# An antibody interface on a Xanthomonas glycosyltransferase

The target was a family 2 glycosyltransferase from Xanthomonas oryzae, possibly just one domain of it. The site spanned a helix carrying several glutamates, a helix mixing leucines with basic residues, and the neighboring strands and loops.

Target sequence: MDRPRILHCITVYNGRAFVPPAIESALRLDQQEAQIDVLVLDDASPEPGWSEELSAFCKERGVMYYCTPRNLGIPRNVSLGMLTAVKRGYDYVVISNSDVLYPET

Starting antibody Fv: VH: EVQLQQSGAELVRAGSSVKMSCKASGYTDDFYNINWVKQRPGQGLEWIGYIFTEFGDTKYNEKFKGKTTLTVDKSSSTAYMQLRSLTSEDSAVYFCARNDPFTSSDGFDYWGQGTTLTVSS VL: DISMTQGTSSLSARLGDRVTISCRASQDIRNNLNWYQQKPDGTVSLLIYYANKLQSGVPSRFSGSGSGTDYSLTISTLEQEDIATYFCQQDYSYPWTFGGGTKLEIK

Co-folded model of the target and the binder:
């Protein structure tokens, strides 16, 4: 029986200080019992240069990255993560809201 | 196999609009971008923008934002590009090309055959 | 905008030659560099993505190299079917931009 495939989605809005450590932590998860792929969903972070830096950071580490054309908010990013898991045949999805809940929400 | 079939050549008058199509076939979901690329005769390539076919979200090269409108009809797997207020500068071959944003690469892995647009004065 | 410069617009080589085509970005693009081939009939295809990764179905005589601002496409042994124009393209920052192309011809 093949190991279950898990999509770990990390939603991002700015968060230059928090997001790289969160990605590194996700990549350190033990994969003996599951295949874990990481997807970073950037909700059109407005900080100049950050989305480019984040995309490159992800590509260097084999992490999938998608940036929405404009800010669509938490529900849309969650829906996008869940749809990705369905469309690409994952058994489970884990969603971490690293930055969208942080700013006084 | 994924294939992108573009609509036929267009000859149009300056000042008018044109709408060209890019139909995707093969075993694909709608979880990809369709990009549009302009090539003027004997010249290089310019990226116009993309549309993410699942949601219809668009990203434009600012140079083309007032010139172009990208749309998609999911039921027919067809993306469209409309060019407005045509001038001789718009005469070119226009390609559609796919990239899958849910991989670790943004390379355009499938290209249409191109649509030649000629704008007459 | 990141400009992409292919310093040679036309290159002549003999069948069997090792051919190298260069591409320079106006800033560090961190290996976010793709190579495309446009055949004389206008057909465009992806050869190399992420600077050095070979696209599925592309012959192994093609390879990509480089980092930072300087990148190269190499054809180890030139074949007749490799007569084409080659474009580099950065996908690091919007707008995505292409080099001016290098037309490869047989001597």
């Amino acid at each position: 029986m093949d190991r279950p495939r898990i999509l770990h989605c990390i939603t991002v809005y700015n968060g230059r200080a928090f997001v790289p450590p969160a990605i590194e932590s996700a990549l350190r998860l033990d994969q003996q019992e599951a295949q874990i792929d990481v997807l970073v969903l950037d909700d059109a972070s407005p900080e100049p240069g950050w989305s480019e830096e984040l995309s490159a950071f992800c590509k260097e580490r084999g992490v999938m990255y998608y940036c929405t054309p404009r800010n669509l908010g938490i529900p849309r990013n969650v829906s996008l993560g869940m749809l990705t898991a369905v469309k690409r045949g994952y058994d489970y999805v884990v969603i971490s809201n690293s930055d969208v809940l942080y700013p006084e929400t | 196999e994924v294939q992108l079939q573009q609509s036929g050549a267009e000859l149009v008058r300056a000042g008018s609009s044109v709408k060209m199509s890019c139909k995707a076939s093969g075993y694909t979901d709608d979880f990809y971008n369709i990009n549009w690329v302009k090539q003027r005769p004997g010249q290089g390539l310019e990226w116009i923008g993309y549309i993410f076919t699942e949601f219809g979200d668009t990203k434009y090269n600012e140079k083309f934002k007032g010139k172009t409108t990208l749309t998609v009809d999911k039921s027919s797997s067809t993306a469209y590009m409309q060019l407005r207020s045509l001038t001789s500068e718009d005469s070119a071959v226009y390609f559609c090309a796919r990239n899958d944003p849910f991989t670790s690469s943004d390379g355009f892995d499938y290209w249409g055959q191109g649509t030649t647009l000629t704008v007459s004065s | 905008d990141i400009s992409m410069t292919q310093g040679t617009s036309s290159l002549s080589a003999r069948l069997g030659d090792r051919v190298t085509i260069s591409c320079r970005a106006s800033q560090d693009i961190r290996n976010n560099l793709n190579w495309y081939q446009q055949k004389p009939d206008g057909t465009v295809s992806l050869l190399i993505y992420y600077a050095n990764k070979l696209q599925s179905g592309v012959p192994s005589r093609f390879s990509g190299s480089g980092s930072g601002t300087d990148y190269s496409l190499t054809i180890s042994t030139l074949e007749q079917e490799d007569i084409a124009t080659y474009f580099c393209q950065q996908d690091y920052s919007y707008p995505w931009t292409f080099g001016g192309g290098t037309k490869l011809e047989i001597k």

All structures and binding changes here were computed, not measured. Numbering runs sequentially along each chain. Antibody residues are marked heavy or light, and the others belong to the target. Each mutant was built on, and compared with, the best design so far, called the reference.

## The rim of the interface

The first mutant was heavy T58I + light Y92A. Heavy Thr58 grazed the target's Pro69, while light Tyr92 packed against Glu52 and Ala56. The pair behaved as a compromised binder in the prediction. Heavy Ile58 still only grazed Pro69, light Ala92 kept just a faint touch on Glu52, and light Ser93 lost its packing there. Removing the ring may have uncovered that helix, though neither change was tested alone.

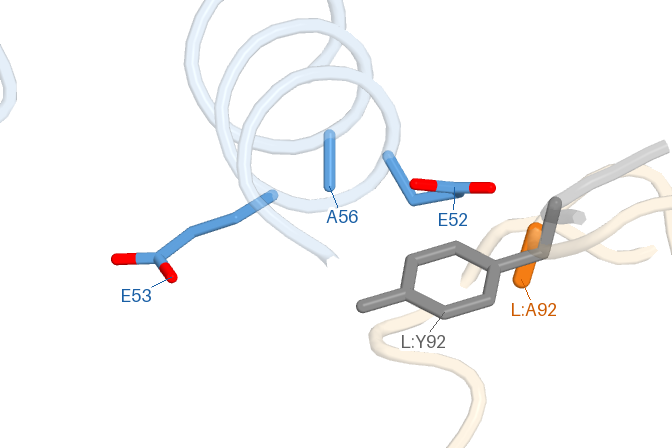
Light Y92A near Glu52, Glu53 and Ala56, with the old side chain gray, the new one orange and the target's residues blue. Only one of the repeated predictions is pictured each time, with dashes for its possible hydrogen bonds; the description keeps to bonds found in a majority of the models.

Heavy D30E lengthened an aspartate that brushed Lys87. What it did, basically, was leave predicted binding as it was. The glutamate found no steady partner, although heavy Asp29 gained a backbone hydrogen bond to Lys87. Little seemed to depend on this side chain.

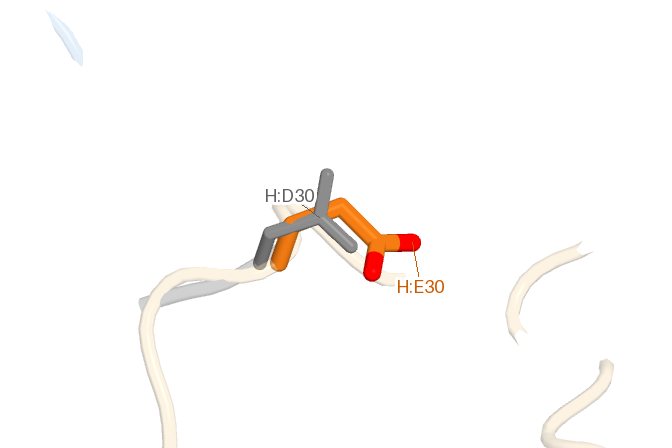
Heavy D30E, with no target residue close enough to be drawn.

In light R30L + Y92F, the arginine had lain against Ala56 and formed a salt bridge with Glu60, and the tyrosine had covered Glu52 and Ala56. The short version: likely worse binding. Light Leu30 had no lasting contact, and light Phe92 hardly reached Ala56. Leucine cannot replace a charge pair, which offered one possible explanation.

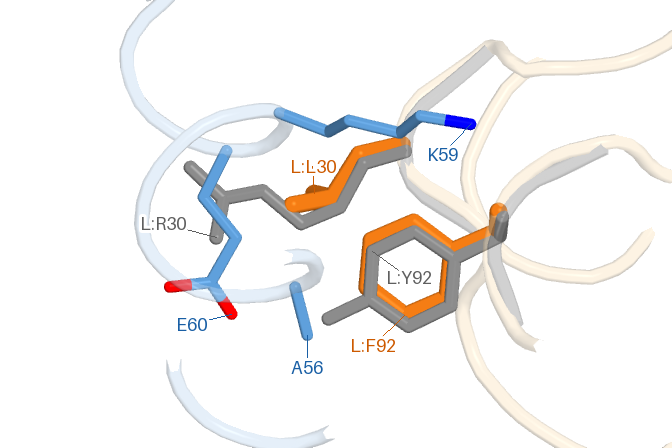
Light R30L + Y92F near Ala56, Lys59 and Glu60, with the old binder laid onto the new pose.

## Heavy CDR2 beside Cys67 and Pro69

Heavy Y50S removed a ring that only skimmed Cys67 and Pro69. This mutant behaved, in the model, as a binder equivalent to the reference. Serine made no steady contact, and heavy Asp29 stopped packing on Lys87. The tyrosine had apparently contributed little.

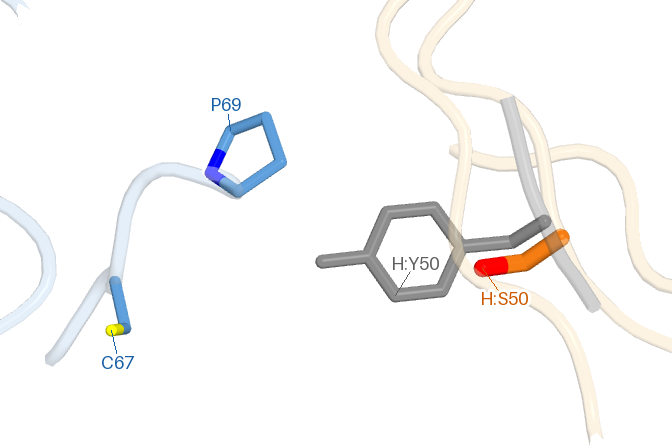
Heavy Y50S beside Cys67 and Pro69.

Heavy Y50L put leucine in place of the same lightly engaged tyrosine. It essentially left computed binding unchanged. Leucine also stayed clear of the target. Heavy Phe52 and heavy Phe55 gained packing around Pro69, while heavy Phe31 and heavy Glu54 lost contacts at the Lys87 end of the site, perhaps an even trade.

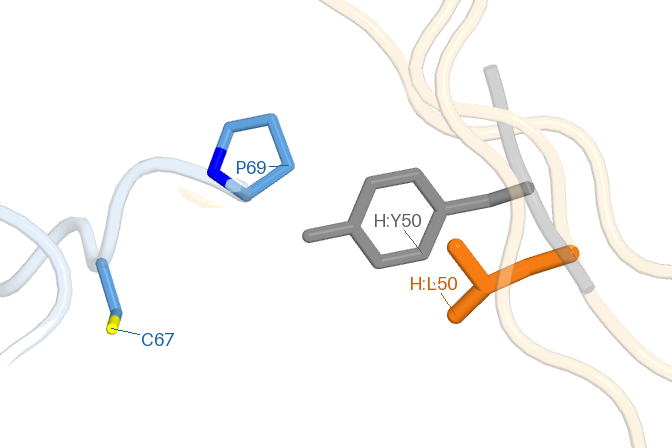
Heavy Y50L beside Cys67 and Pro69.

## The light chain on the acidic helix

Light Y92F, on its own, took the hydroxyl off the ring covering Glu52 and Ala56. In short: likely no change. Phenylalanine still packed against Glu52, so the hydroxyl looked dispensable. That pointed to light R30L as the probable liability in the earlier pair.

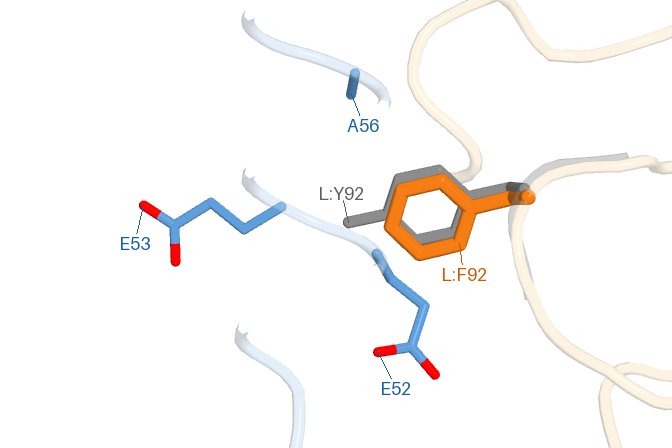
Light Y92F near Glu52, Glu53 and Ala56.

Light N32S shortened an asparagine that hydrogen-bonded to Lys59. The mutant behaved as an improved binder in the prediction and became the reference. Serine only brushed Lys59, so the contacts did not explain the gain.

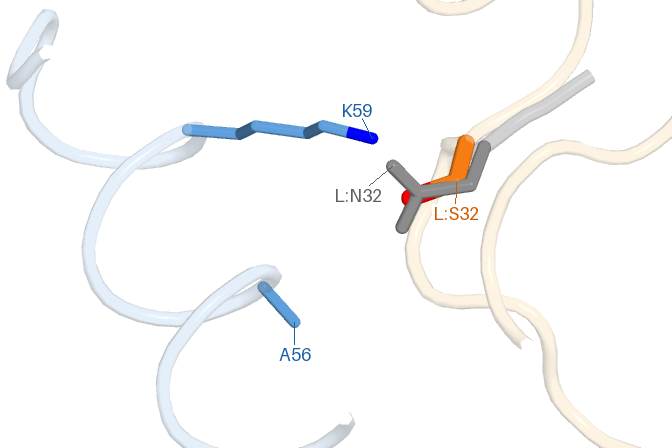
Light N32S near Ala56 and Lys59.

## Heavy CDR3 over the strands

Heavy F102H replaced a ring nestled among Leu39, Tyr66, Leu80 and Thr84. Its effect was to reduce predicted binding. Histidine kept the other partners but lost Leu80. A smaller, more polar ring probably suited this largely hydrophobic patch less well.

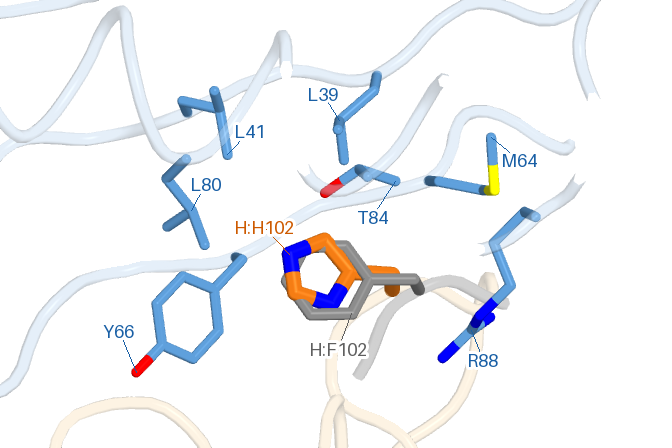
Heavy F102H among Leu39, Tyr66, Leu80, Thr84 and their neighbors.

Heavy D100E extended an aspartate that formed a salt bridge with Arg88. The short version: likely no change. Glutamate lost the bridge, and heavy Asp29 and heavy Phe31 also let go of Arg88. Heavy Asp30 paired with it instead, which, with extra packing on Met64 and Tyr66, may have compensated.

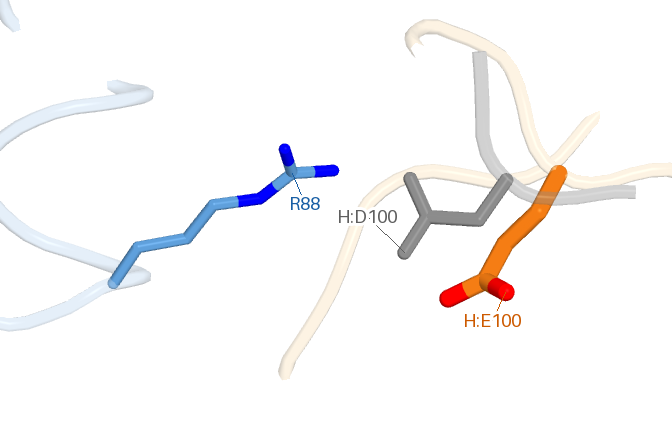
Heavy D100E near Arg88.

Heavy S104K put a long, positive side chain where serine had rested against Gly62. It was predicted to be an improved binder and took over as the reference, keeping light N32S. Lysine formed a salt bridge with Asp37 and packed on Met64, while heavy Asp57 gained a bridge to Arg70. Lysine's reach probably mattered, letting its carbon chain lie on the methionine while its tip met an acid.

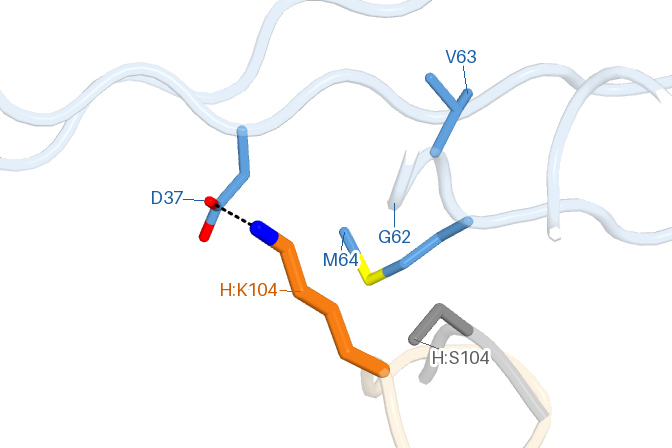
Heavy S104K with Asp37, Gly62, Val63 and Met64.

## Across the two helices

Light S93K replaced a serine that packed against Glu52 and hydrogen-bonded to it. Basically, it left modelled binding where it was. Lysine kept the packing but lost the hydrogen bond and formed no salt bridge. An opposite charge nearby was evidently not enough.

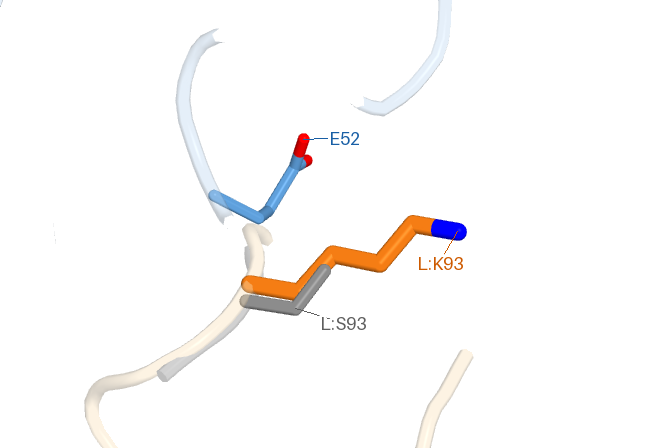
Light S93K beside Glu52.

Heavy F55I + P101M changed a phenylalanine lying across Leu72, Arg76, Leu80 and Leu83, and a proline resting on Tyr66. The verdict: likely much worse binding. Heavy Ile55 hardly reached Leu80, heavy Met101 still packed on Tyr66, and heavy Lys104 lost its bridge to Asp37. Lost packing, a CDR3 loosened without its proline, or both could have been responsible.

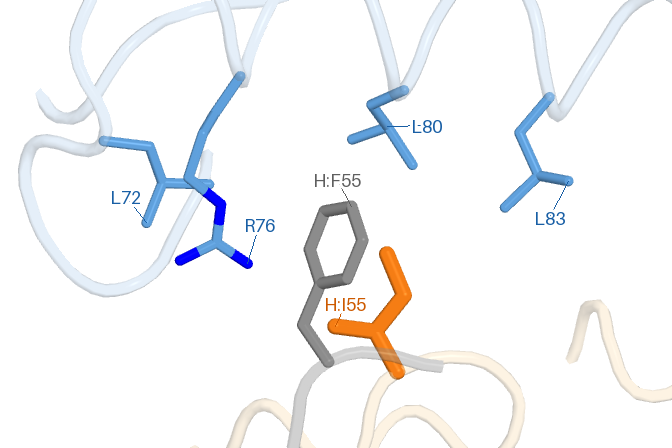
Heavy F55I near Leu72, Arg76, Leu80 and Leu83.

Light R30G + S93T altered the arginine that met Ala56 and Glu60, and the serine bonded to Glu52. The model cast this mutant as a compromised binder. Light Thr93 preserved the serine's contacts, but light Gly30 made none that lasted. New hydrogen bonds elsewhere, to Arg88 and the Glu60 backbone, did not rescue it. As with light R30L, suspicion fell on the missing arginine, though it was never changed alone.

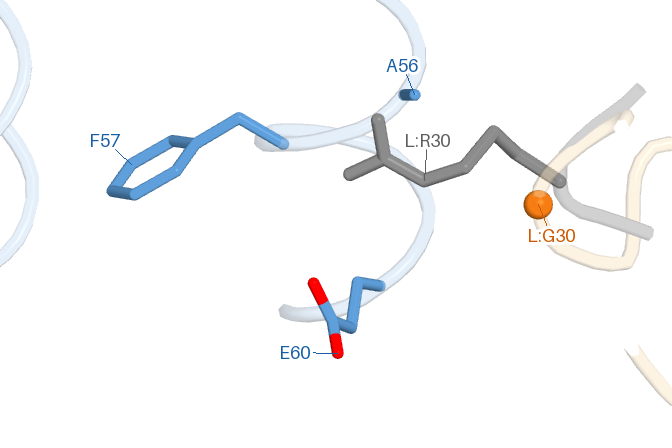
Light R30G near Ala56, Phe57 and Glu60.

Heavy D106S removed the charge from a salt bridge with Lys59. What this did was leave predicted binding about the same. Serine had no steady partner, so the bridge seemed to be worth little, as can happen when water competes for both charges.

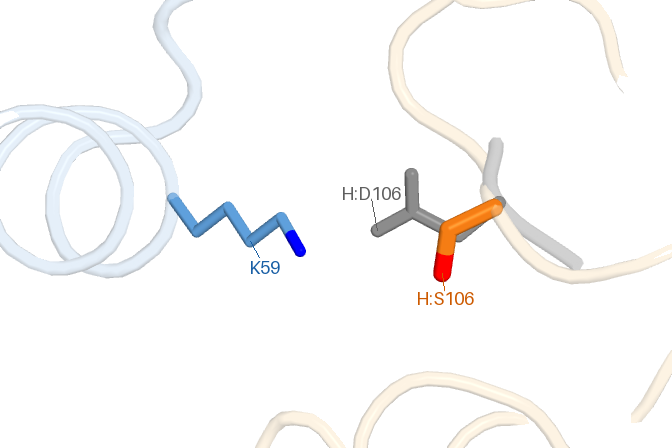
Heavy D106S near Lys59.

## The heavy chain around the basic helix

Heavy E54L swapped out a glutamate that packed on Leu83 and, in the starting design, had paired with Lys87. In brief: likely far worse binding. Leucine only skimmed Leu80 and Leu83. Heavy Phe55 lost Leu83, heavy Asp29 its hydrogen bond to Lys87, and heavy Lys104 its bridge to Asp37. The acid may have helped position the antibody along this positively charged helix.

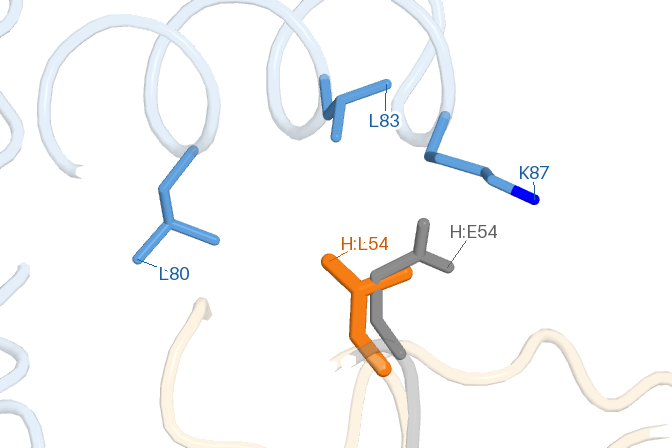
Heavy E54L near Leu80, Leu83 and Lys87.

Heavy T103I replaced a threonine in slight contact with Met64 and Arg88. It behaved as a weaker binder in the prediction. Isoleucine did pack on Met64, and contacts with Tyr66 grew, but the bridges from heavy Asp29 to Arg88 and heavy Asp57 to Arg70 disappeared. The local gain seemed to come at the expense of the wider fit.

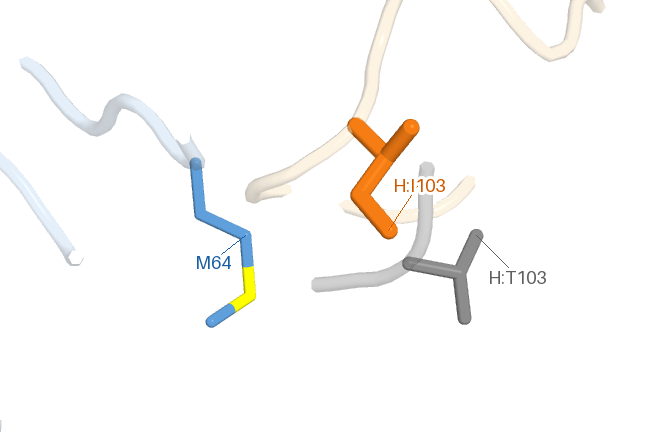
Heavy T103I beside Met64, with the old binder laid onto the new pose.

Heavy D29G stripped away an aspartate that packed on Lys87, made a backbone hydrogen bond with it and bridged to Arg88. What that did was reduce computed binding. Glycine held none of these contacts, and heavy Lys104 again lost Asp37. Losing the charge and adding flexibility probably weakened an anchor at the helix end.

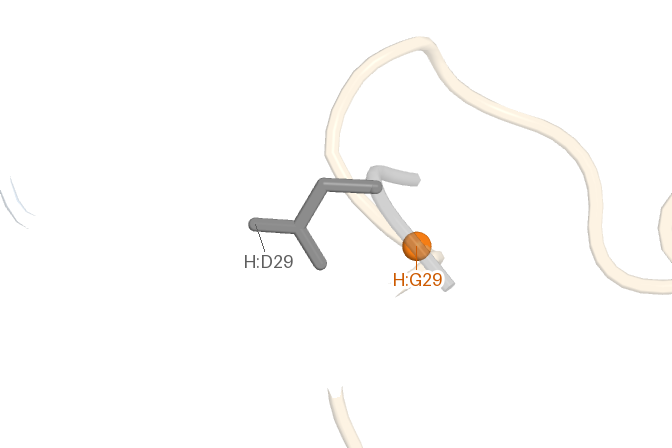
Heavy D29G, with the old binder laid onto the new pose and no target residue close enough to be drawn.

Heavy F55E + N99Y changed the ring spanning Leu72, Arg76, Leu80 and Leu83, plus an asparagine with no steady target contact. The short version: likely better binding, and a new reference. Heavy Glu55 traded the packing for a salt bridge with Arg76, and heavy Phe102 gained a backbone hydrogen bond to Arg88. Heavy Tyr99 stayed off the target but might have shaped CDR3, so neither change could be credited alone.

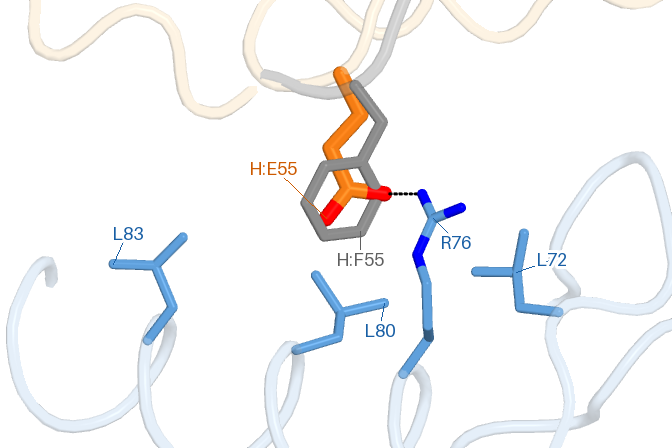
Heavy F55E near Leu72, Arg76, Leu80 and Leu83.

## What this target wants

That last mutant was the best overall, carrying light N32S and heavy F55E + N99Y + S104K. It was predicted to bind far better than the starting design, with a confidently modelled interface.

Final sequence: VH: EVQLQQSGAELVRAGSSVKMSCKASGYTDDFYNINWVKQRPGQGLEWIGYIFTEEGDTKYNEKFKGKTTLTVDKSSSTAYMQLRSLTSEDSAVYFCARYDPFTKSDGFDYWGQGTTLTVSS VL: DISMTQGTSSLSARLGDRVTISCRASQDIRNSLNWYQQKPDGTVSLLIYYANKLQSGVPSRFSGSGSGTDYSLTISTLEQEDIATYFCQQDYSYPWTFGGGTKLEIK

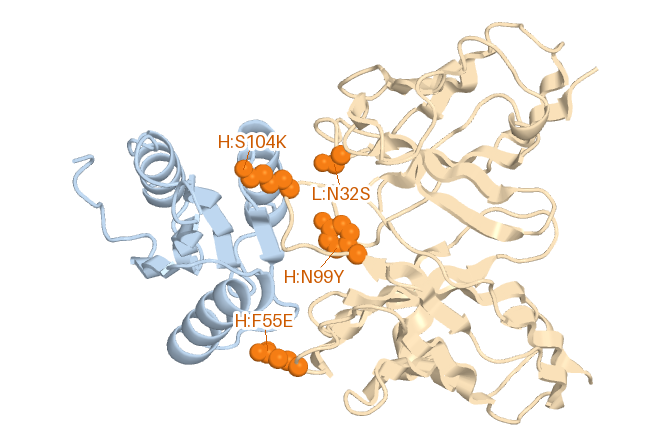
The final complex, with the target pale blue, the binder pale orange and side chains that differ from the start as orange spheres.

The predictions favored a hydrophobic center ringed by matched charges. In the center, phenylalanine was preferred to histidine at heavy 102, against Leu39, Tyr66 and Thr84. Heavy Phe31 covered Leu80, Leu83 and Thr84, although it was never varied.

Around that center, the models favored acids at heavy 29 and 54, facing Lys87 and Arg88, and a lysine at heavy 104 reaching Asp37. Glutamate at heavy 55, facing Arg76, was favored in combination with heavy Tyr99. On the acidic helix, serine beat asparagine at light 32, while paired changes suggested keeping arginine at light 30 and an aromatic ring at light 92. Heavy 30, 50, 100 and 106 and light 93 tolerated the substitutions tried.

The predictions argued against removing the acids at heavy 29 and 54, adding hydrophobic bulk at heavy 103, and combining heavy F55I + P101M. They also cautioned against judging a change by one contact, since a salt bridge could vanish at no apparent cost and new packing could accompany a worse overall fit.